# Single-Domain Antibody Swaps Against a DUF3301 Domain-Containing Protein

The target is a DUF3301 domain-containing protein from Xanthomonadales, possibly shown here as a single domain; its family is one of unknown function. The binder is a nanobody. Both chains are numbered sequentially from their first residue.

Target sequence: MSSFTALFGMLLLASGVLAWQALRAMHERALVIATRSCREANLQLLDATVTLQRVRVARAEGSLGWQLDYSFDISADGQQRGQGRLRFHRGALLWIEMPRGDHSRDLWVVPSNRDD

Starting nanobody: EVQLVESGGGLVQPGGSLRLSCAASGFGGFISAMSWVRQAPGKGLEWVSYISVDGGTINYADSVKGRFTISRDNSKNTLYLQMNSLRAEDTASYYCARPAGPDSDLTVWGQGTLVTVSS

Here is the predicted structure of the unmutated complex.
Amino acid sequence: MSSFTALFGMLLLASGVLAWQALRAMHERALVIATRSCREANLQLLDATVTLQRVRVARAEGSLGWQLDYSFDISADGQQRGQGRLRFHRGALLWIEMPRGDHSRDLWVVPSNRDD
Amino acid sequence: EVQLVESGGGLVQPGGSLRLSCAASGFGGFISAMSWVRQAPGKGLEWVSYISVDGGTINYADSVKGRFTISRDNSKNTLYLQMNSLRAEDTASYYCARPAGPDSDLTVWGQGTLVTVSS
């Protein structure tokens, strides 16, 4: 009984570590995307503001999968703040939204999978 | 307001190639995954291809795999479909599609560009 309880507890901890590592990897991807998008828009990404807002299972593009929503705060001139958002679906960037009219052109450069 | 405009269609012989473009405007800072869909004369809509925002995920319908290539240039808000080895059954109006907004269930479609594959 205690041996099974201990084994079950260890498996839960291992699963938690793997989930944490996956979420950390996705956070790093969100940070890279947000940083590059802000740099190319001449906007300042406010320090330490890339945060995971929602984790859910949803259907998109004909497939069911995990969706992760991130937010990040930006500044055009150090005084006015706006918020960008992005969503992953099954690990792919489904969309990104920069604040409308916040000192960017209508066309945002989101890098392709190739370094461009 | 929001608008998608397809171009690049025309008449081409079997085995030929065309490159379709889809120009997006009015979406502001919203960039999303996009798709190509086609409709042959008198037929229903057929999904053709999908590309994620960063190009990291790309899918094709089995009928076009190996012949069509989807790509995008986010700096120009433009989606492309390179169509090679065209066949008569590829004759259709081609549309690009994307979500209207981040939390919207609505899909925006272009007006379409006609591709005719005929000898």

The site centres on a target strand running from A92 to M98, greasy around L93, L94 and W95, with charge nearby at E61, R85, R87 and E97. In the starting model, the binder's CDR1 pairs backbone to backbone with this strand through G29, I31 and A33, and CDR2 does so through V53. Y50 rests against E61, F30 against W95, and D103 in CDR3 forms salt bridges with R85 and R87.

Structures and binding changes alike are a computer model's predictions; nothing here has been observed in an experiment. Each design is compared with the template, the best-ranked binder so far.

## 1. S104→T

Under the S104→T swap in CDR3, interaction with the target is predicted to be favoured, and the design becomes the template. Neither side chain holds a steady target contact. Threonine keeps serine's hydroxyl and adds a methyl group. Elsewhere, S32 gains packing on W95, while V53 loses L94, P102 loses its backbone hydrogen bond to W95, and D103 keeps R85 but loses R87. These contacts do not explain the gain.

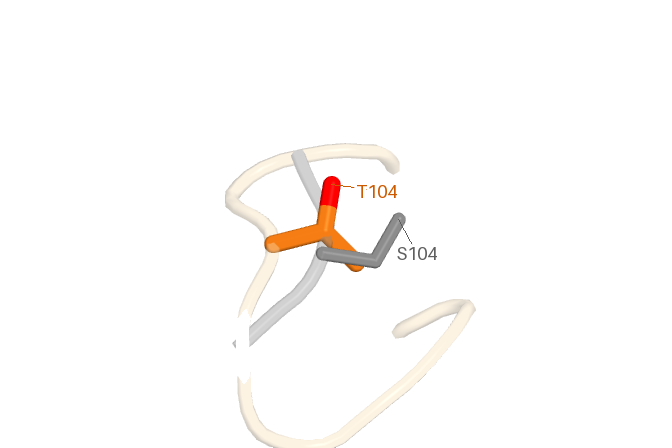
S104→T, with the old side chain in gray and the new one in orange; no target residue, which would be blue, is close enough to be drawn. Each close-up shows one of several predicted models, with close polar atoms joined by dashes; a bond that most other predictions lack is treated as absent in the text.

## 2. S35→I with I51→S

Here's my read on S35→I plus I51→S: probably a large loss in predicted affinity, so the template stays. In the template, S35 only grazes the target's E61, and I51 has no steady target contact. The model gives no reliable placement for this variant, so its new contacts cannot be read. One swap puts a greasy side chain where a polar one was, and the other does the reverse; perhaps this upsets the binder's own packing, but the two are not separated.

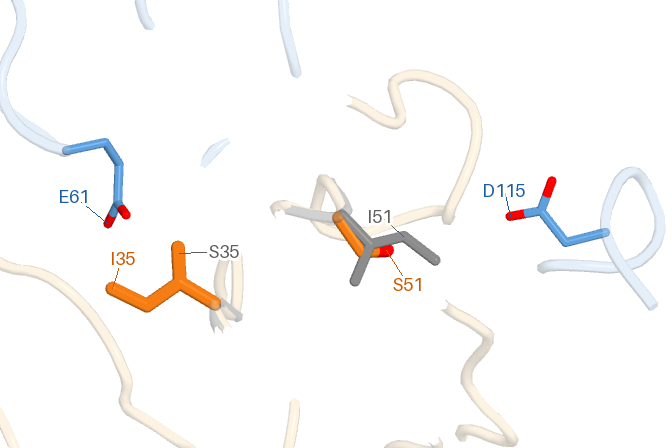
S35→I and I51→S, with the variant laid onto the earlier design's pose, near target residues E61 and D115.

## 3. G29→R with D103→L

Our model suggests that G29→R with D103→L strongly hinders recognition of the target; the template is unchanged. G29 in CDR1 pairs its backbone with M98, and D103 in CDR3 forms a salt bridge with R85. The variant has no dependable modelled interface. Leucine cannot replace aspartate's negative charge opposite R85, a likely cost, though the bulky arginine at 29 may contribute too.

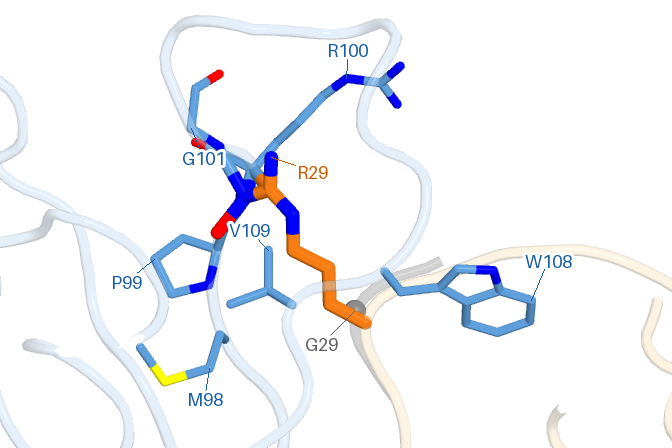
G29→R, near target residues M98, P99, R100, G101, W108 and V109.

## 4. Y50→T with V53→G

If you make Y50→T and V53→G in this binder, predicted binding to the target goes down sharply, and the template stands. Both positions are in CDR2. Y50 packs on E61; V53 pairs its backbone with L93 and packs on L93 and W95. No trustworthy structure emerges for the variant. Together the swaps remove an aromatic ring and a greasy side chain, so lost packing is a plausible cause, with the shares unknown.

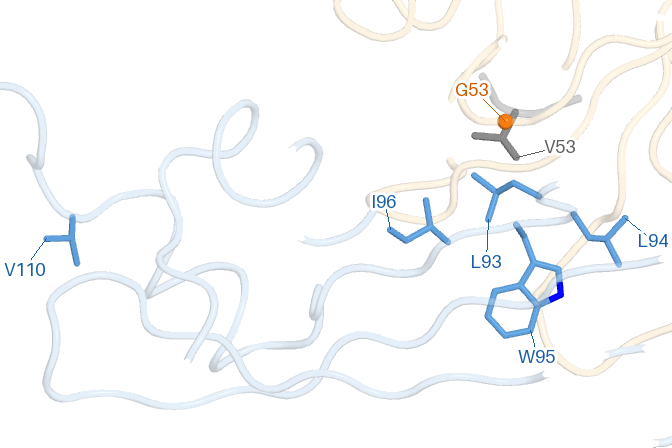
V53→G, near target residues L93, L94, W95, I96 and V110.

## 5. T57→I

In the T57→I variant, recognition of the target is predicted to be poorer than in the template, which is kept. T57, in CDR2, packs on A92, and so does I57. The binder shifts in the model, however, and V53 loses its packing on W95. The swapped residue's own contact therefore does not explain the result; the shift may matter more.

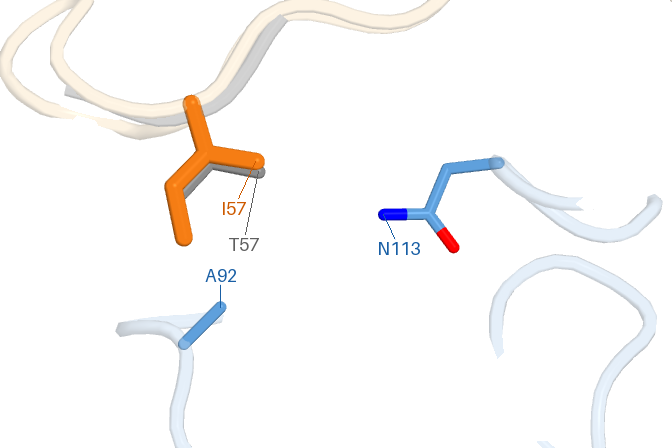
T57→I, with the old binder laid onto the new pose, near target residues A92 and N113.

## 6. F27→W with Y50→F

Under the F27→W and Y50→F swaps, interaction with the target is predicted to be favoured, and this design becomes the template. F27, in CDR1, has no steady target contact, whereas W27 packs on R100. At position 50, the ring stays against E61 without tyrosine's hydroxyl. F30 also gains packing on E97. Tryptophan's larger aromatic surface may help it reach R100, but the pair is tested together, so neither swap earns the credit alone.

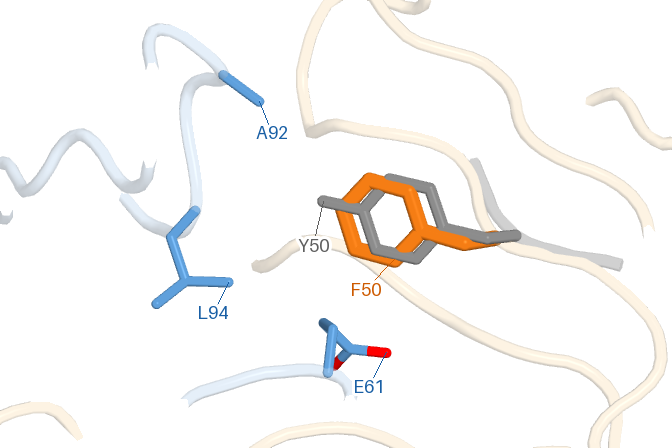
Y50→F, near target residues E61, A92 and L94.

## 7. A33→G

Here's my read on A33→G: probably a loss in predicted affinity, and the template remains. A33, in CDR1, pairs its backbone with L94 and packs its methyl group on the same residue. G33 keeps the pairing but has no side chain to pack. D103 regains a salt bridge with R87, yet also comes near the like-charged D69 of the target. In this template, the lost methyl contact may outweigh the regained bridge.

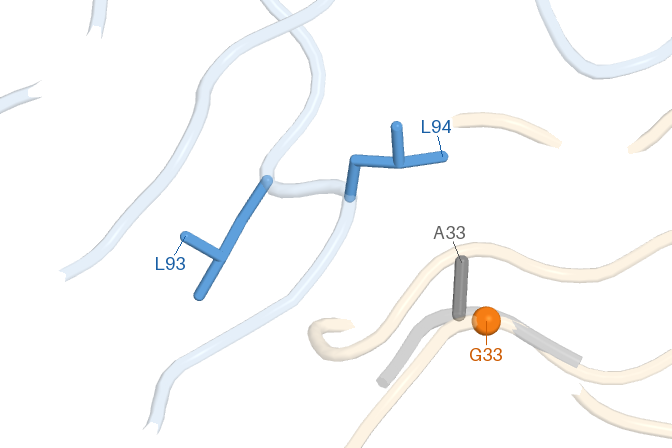
A33→G, near target residues L93 and L94.

## 8. F50→L

Our model suggests that F50→L strongly hinders recognition of the target, so the template is retained. F50 packs its ring on E61. Leucine is also greasy, but smaller and not aromatic, and the variant yields no reliable interface to compare. As this is a lone swap, the predicted loss belongs to position 50, and the missing ring is the likeliest reason.

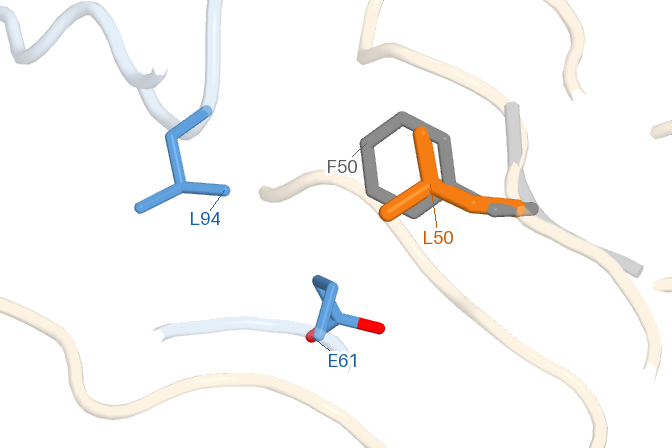
F50→L, near target residues E61 and L94.

## 9. F30→E with S32→D and S35→N

If you make F30→E, S32→D and S35→N in this binder, predicted binding to the target falls steeply; the template holds. All three lie in CDR1. F30 packs on W95 and E97, S32 packs on W95, and S35 hydrogen-bonds to E61. The variant's placement is too uncertain to show what replaces these contacts. A glutamate at 30 would probably be unwelcome near the target's own E97, though the three effects cannot be told apart.

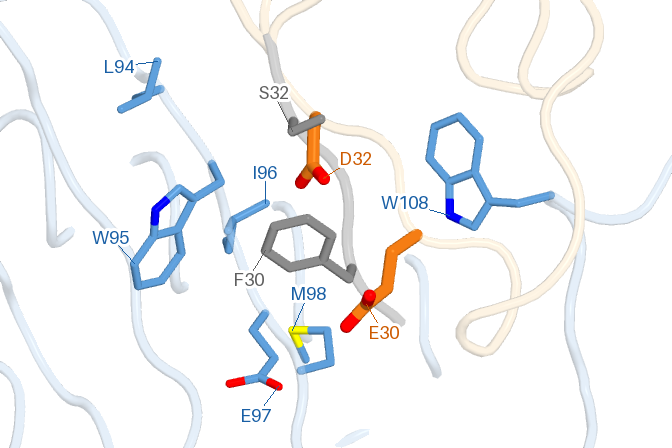
F30→E and S32→D, with the variant laid onto the earlier design's pose, near target residues L94, W95, I96, E97, M98 and W108.

## 10. W27→F with I31→L

In the W27→F and I31→L variant, recognition of the target is predicted to be about equal to that of the template, which is not replaced. F27 loses the packing on R100. L31 keeps its backbone pairing with I96 but loses the side-chain packing that I31 has on I96 and W108. The preserved pairing may help the design hold level, although opposing effects of the two swaps could also cancel.

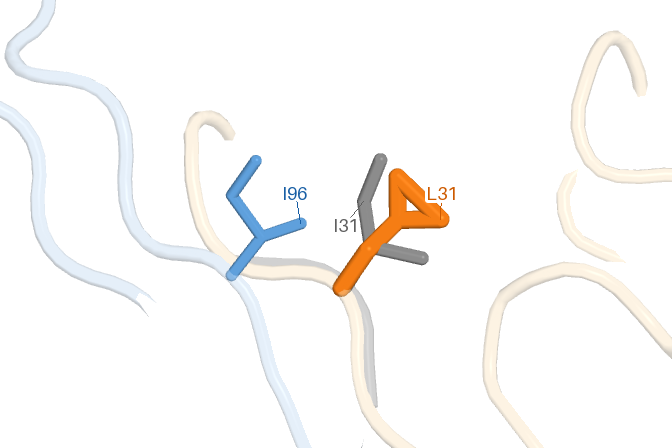
I31→L, with the old binder laid onto the new pose, near target residue I96.

## 11. I31→V with A33→G and G55→W

Under the I31→V, A33→G and G55→W swaps, interaction with the target is predicted to be favoured, and the design becomes the template. V31 keeps its backbone pairing with I96 and its packing on W108, but no longer packs on I96. G33 keeps the pairing with L94 without the methyl contact. In CDR2, G55 has no steady target contact, while W55 packs on N113 and R114.

Next to it, D54 gains a salt bridge with R29, packing on A92 and a side-chain hydrogen bond to the backbone of L93. Contacts are lost from S32 to W95, S35 to E61, and V53 to W95. The new CDR2 contacts plausibly outweigh these losses. A33→G alone is predicted to hurt an earlier template, so it is an unlikely source of the gain, but the trio is not separated.

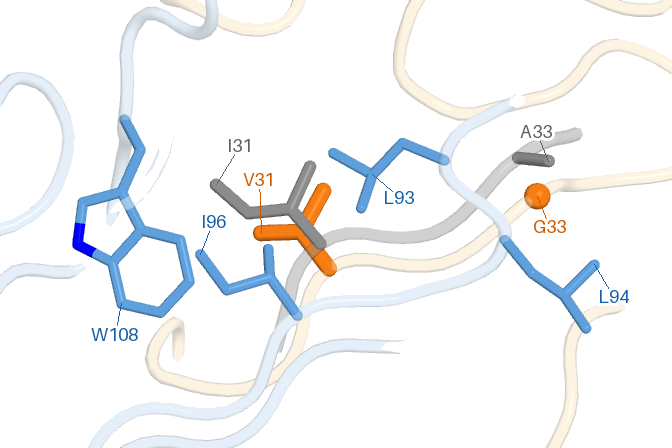
I31→V and A33→G, near target residues L93, L94, I96 and W108.

## 12. F30→I

Here's my read on F30→I: probably a large loss in predicted affinity, leaving the template in place. F30 packs on W95 and E97. Isoleucine is greasy but has no ring, and the model finds no dependable arrangement for the variant. Since nothing else changes, the loss traces to position 30, where aromatic packing against W95 appears valuable.

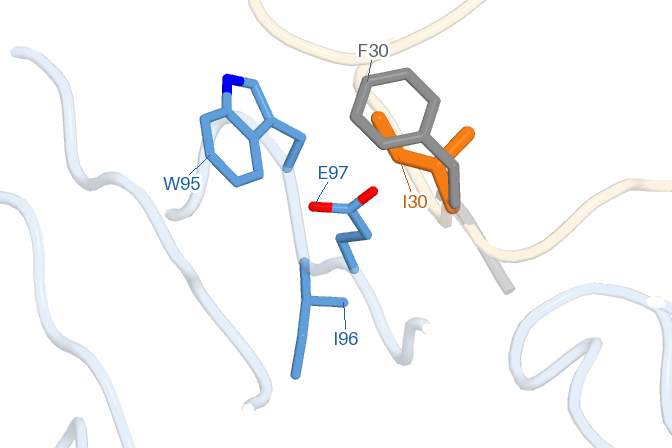
F30→I, near target residues W95, I96 and E97.

## 13. T57→I

Our model suggests that T57→I enhances recognition of the target, and the design becomes the template. This swap also appears in design 5, where it is predicted to hurt. Here T57 only brushes A92, whereas I57 packs on both H89 and A92. The larger, greasier side chain probably makes better use of this surface. The opposite results show that a swap's value depends on its surroundings, which now include W55 and a repositioned D54.

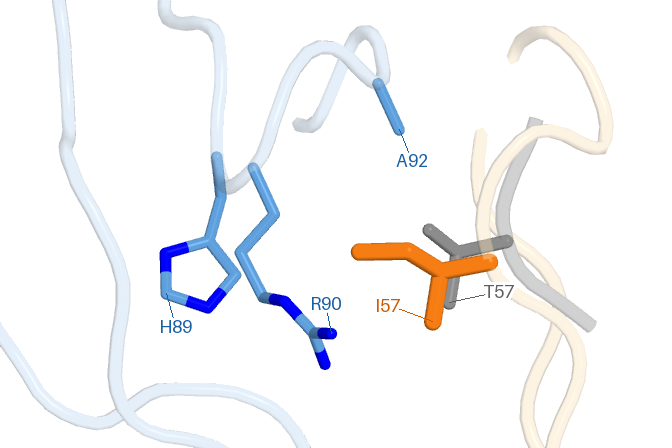
T57→I, near target residues H89, R90 and A92.

## 14. W27→F with G28→R and F30→W

If you make W27→F, G28→R and F30→W in this binder, predicted binding to the target drops a long way, so the template persists. F27 loses R100 and merely touches D106. R28's side chain gains a hydrogen bond to the backbone of the target's S104, and W30 keeps F30's packing on W95 and E97. These contacts do not account for so large a loss. Adding positive charge near the target's R100 and R105 may contribute, but no swap is isolated.

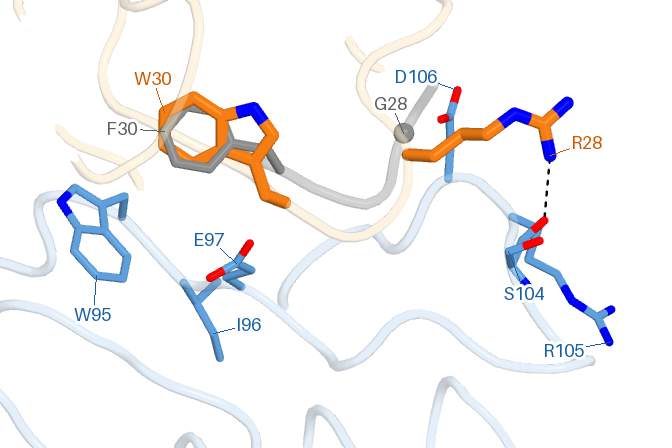
G28→R and F30→W, with the old binder laid onto the new pose, near target residues W95, I96, E97, S104, R105 and D106.

## 15. W27→F with G29→N and F50→Y

In the W27→F, G29→N and F50→Y variant, recognition of the target is predicted to be far poorer than in the template, which stays. F27 loses R100. N29 keeps the backbone pairing with M98, adds a side-chain hydrogen bond to that residue's backbone, and packs on it. Y50 still packs on E61. The contact list looks richer at 29 yet the prediction is much worse, so contacts alone do not explain it. Extra bulk at 29 is one possible cost.

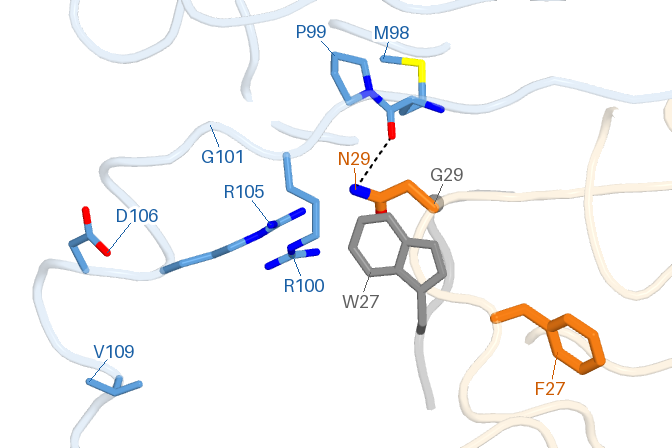
G29→N and W27→F, near target residues M98, P99, R100, G101, R105, D106 and V109.

## 16. V31→T with I57→M

Under the V31→T and I57→M swaps, interaction with the target is predicted to be disfavoured, and the template is kept. T31 retains the backbone pairing with I96, adds a side-chain hydrogen bond to its backbone, and packs on I96, W108 and V110. M57 trades A92 for E61 while keeping H89. W27 and S32 also gain contacts. Against this, G29 loses its pairing with M98, and F30 loses both W95 and E97. Those losses may outweigh the gains, but the swaps are not separated.

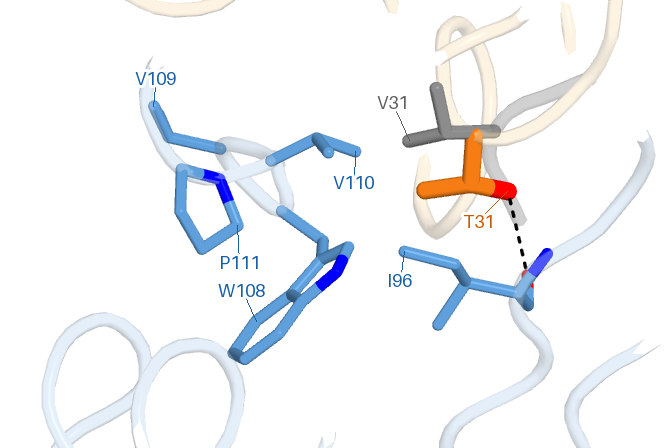
V31→T, near target residues I96, W108, V109, V110 and P111.

## 17. V53→Y

Here's my read on V53→Y: probably a large loss in predicted affinity, with the template unchanged. V53 pairs its backbone with L93 and packs on that residue. The variant has no trustworthy modelled interface. Tyrosine is much larger than valine and brings a polar hydroxyl to a greasy patch, so it may simply not fit. As a lone swap, this ties the loss to position 53.

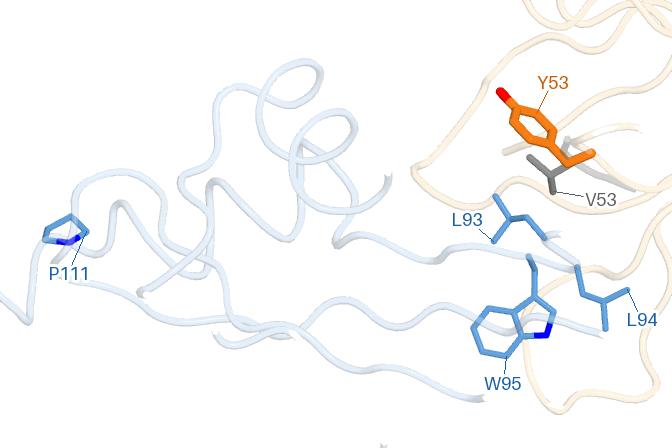
V53→Y, near target residues L93, L94, W95 and P111.

## 18. G29→L with S32→Y and D103→L

Our model suggests that G29→L, S32→Y and D103→L together strongly hinder recognition of the target; the template stays. G29 pairs with M98, S32 lightly touches L94 and W95, and D103 bridges to R85. No reliable interface is modelled for the variant. Losing the negative charge opposite R85 is a likely cost, but the bulkier side chains at 29 and 32 may share the blame.

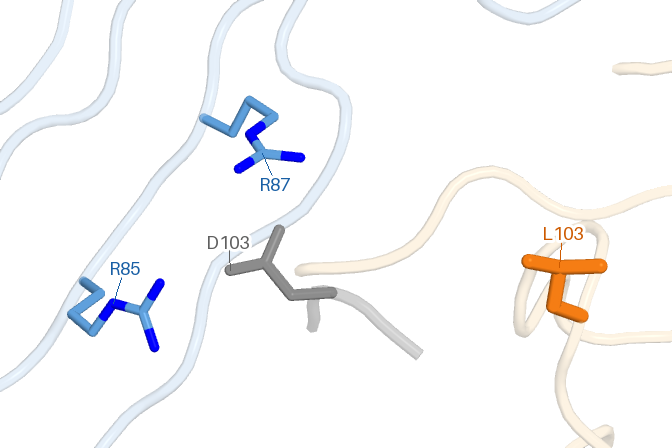
D103→L, with the variant laid onto the earlier design's pose, near target residues R85 and R87.

## The best design

The overall best is design 13, predicted to bind far better than the starting nanobody. It carries F27→W, I31→V, A33→G, Y50→F, G55→W, T57→I and S104→T.

Final nanobody: EVQLVESGGGLVQPGGSLRLSCAASGWGGFVSGMSWVRQAPGKGLEWVSFISVDWGIINYADSVKGRFTISRDNSKNTLYLQMNSLRAEDTASYYCARPAGPDTDLTVWGQGTLVTVSS

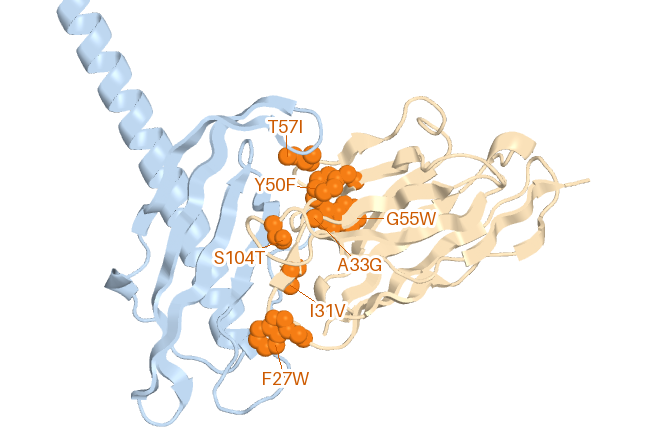
The whole final complex, with the target in pale blue, the binder in pale orange, and the side chains that differ from the start as orange spheres.

## What this target wants from a binder

The predictions favor a CDR1 that lies along the target strand, pairing backbones at 29, 31 and 33 with M98, I96 and L94. Glycine is the safest choice at 29: every design replacing it is predicted to do much worse, though always alongside other swaps. Position 31 suits a branched greasy residue such as valine, while the verdict on glycine at 33 depends on context.

Aromatic rings matter most clearly at 30, against W95 and E97, and at 50, against E61; phenylalanine serves both, and a lone swap to an aliphatic residue is predicted to be costly at each. Tryptophan at 27 can reach R100, but its own value is unproven.

In CDR2, valine at 53 fits L93, and the lone change to tyrosine is strongly disfavoured. Tryptophan at 55 and an aspartate at 54 that reaches R29 accompany a predicted gain, while isoleucine at 57 helps only in the later setting. In CDR3, keep a negative charge at 103 for R85; both designs that remove it fare badly, though neither tests it alone.

Avoid acids near E97, bulk at 29, and judging a swap by contact count alone.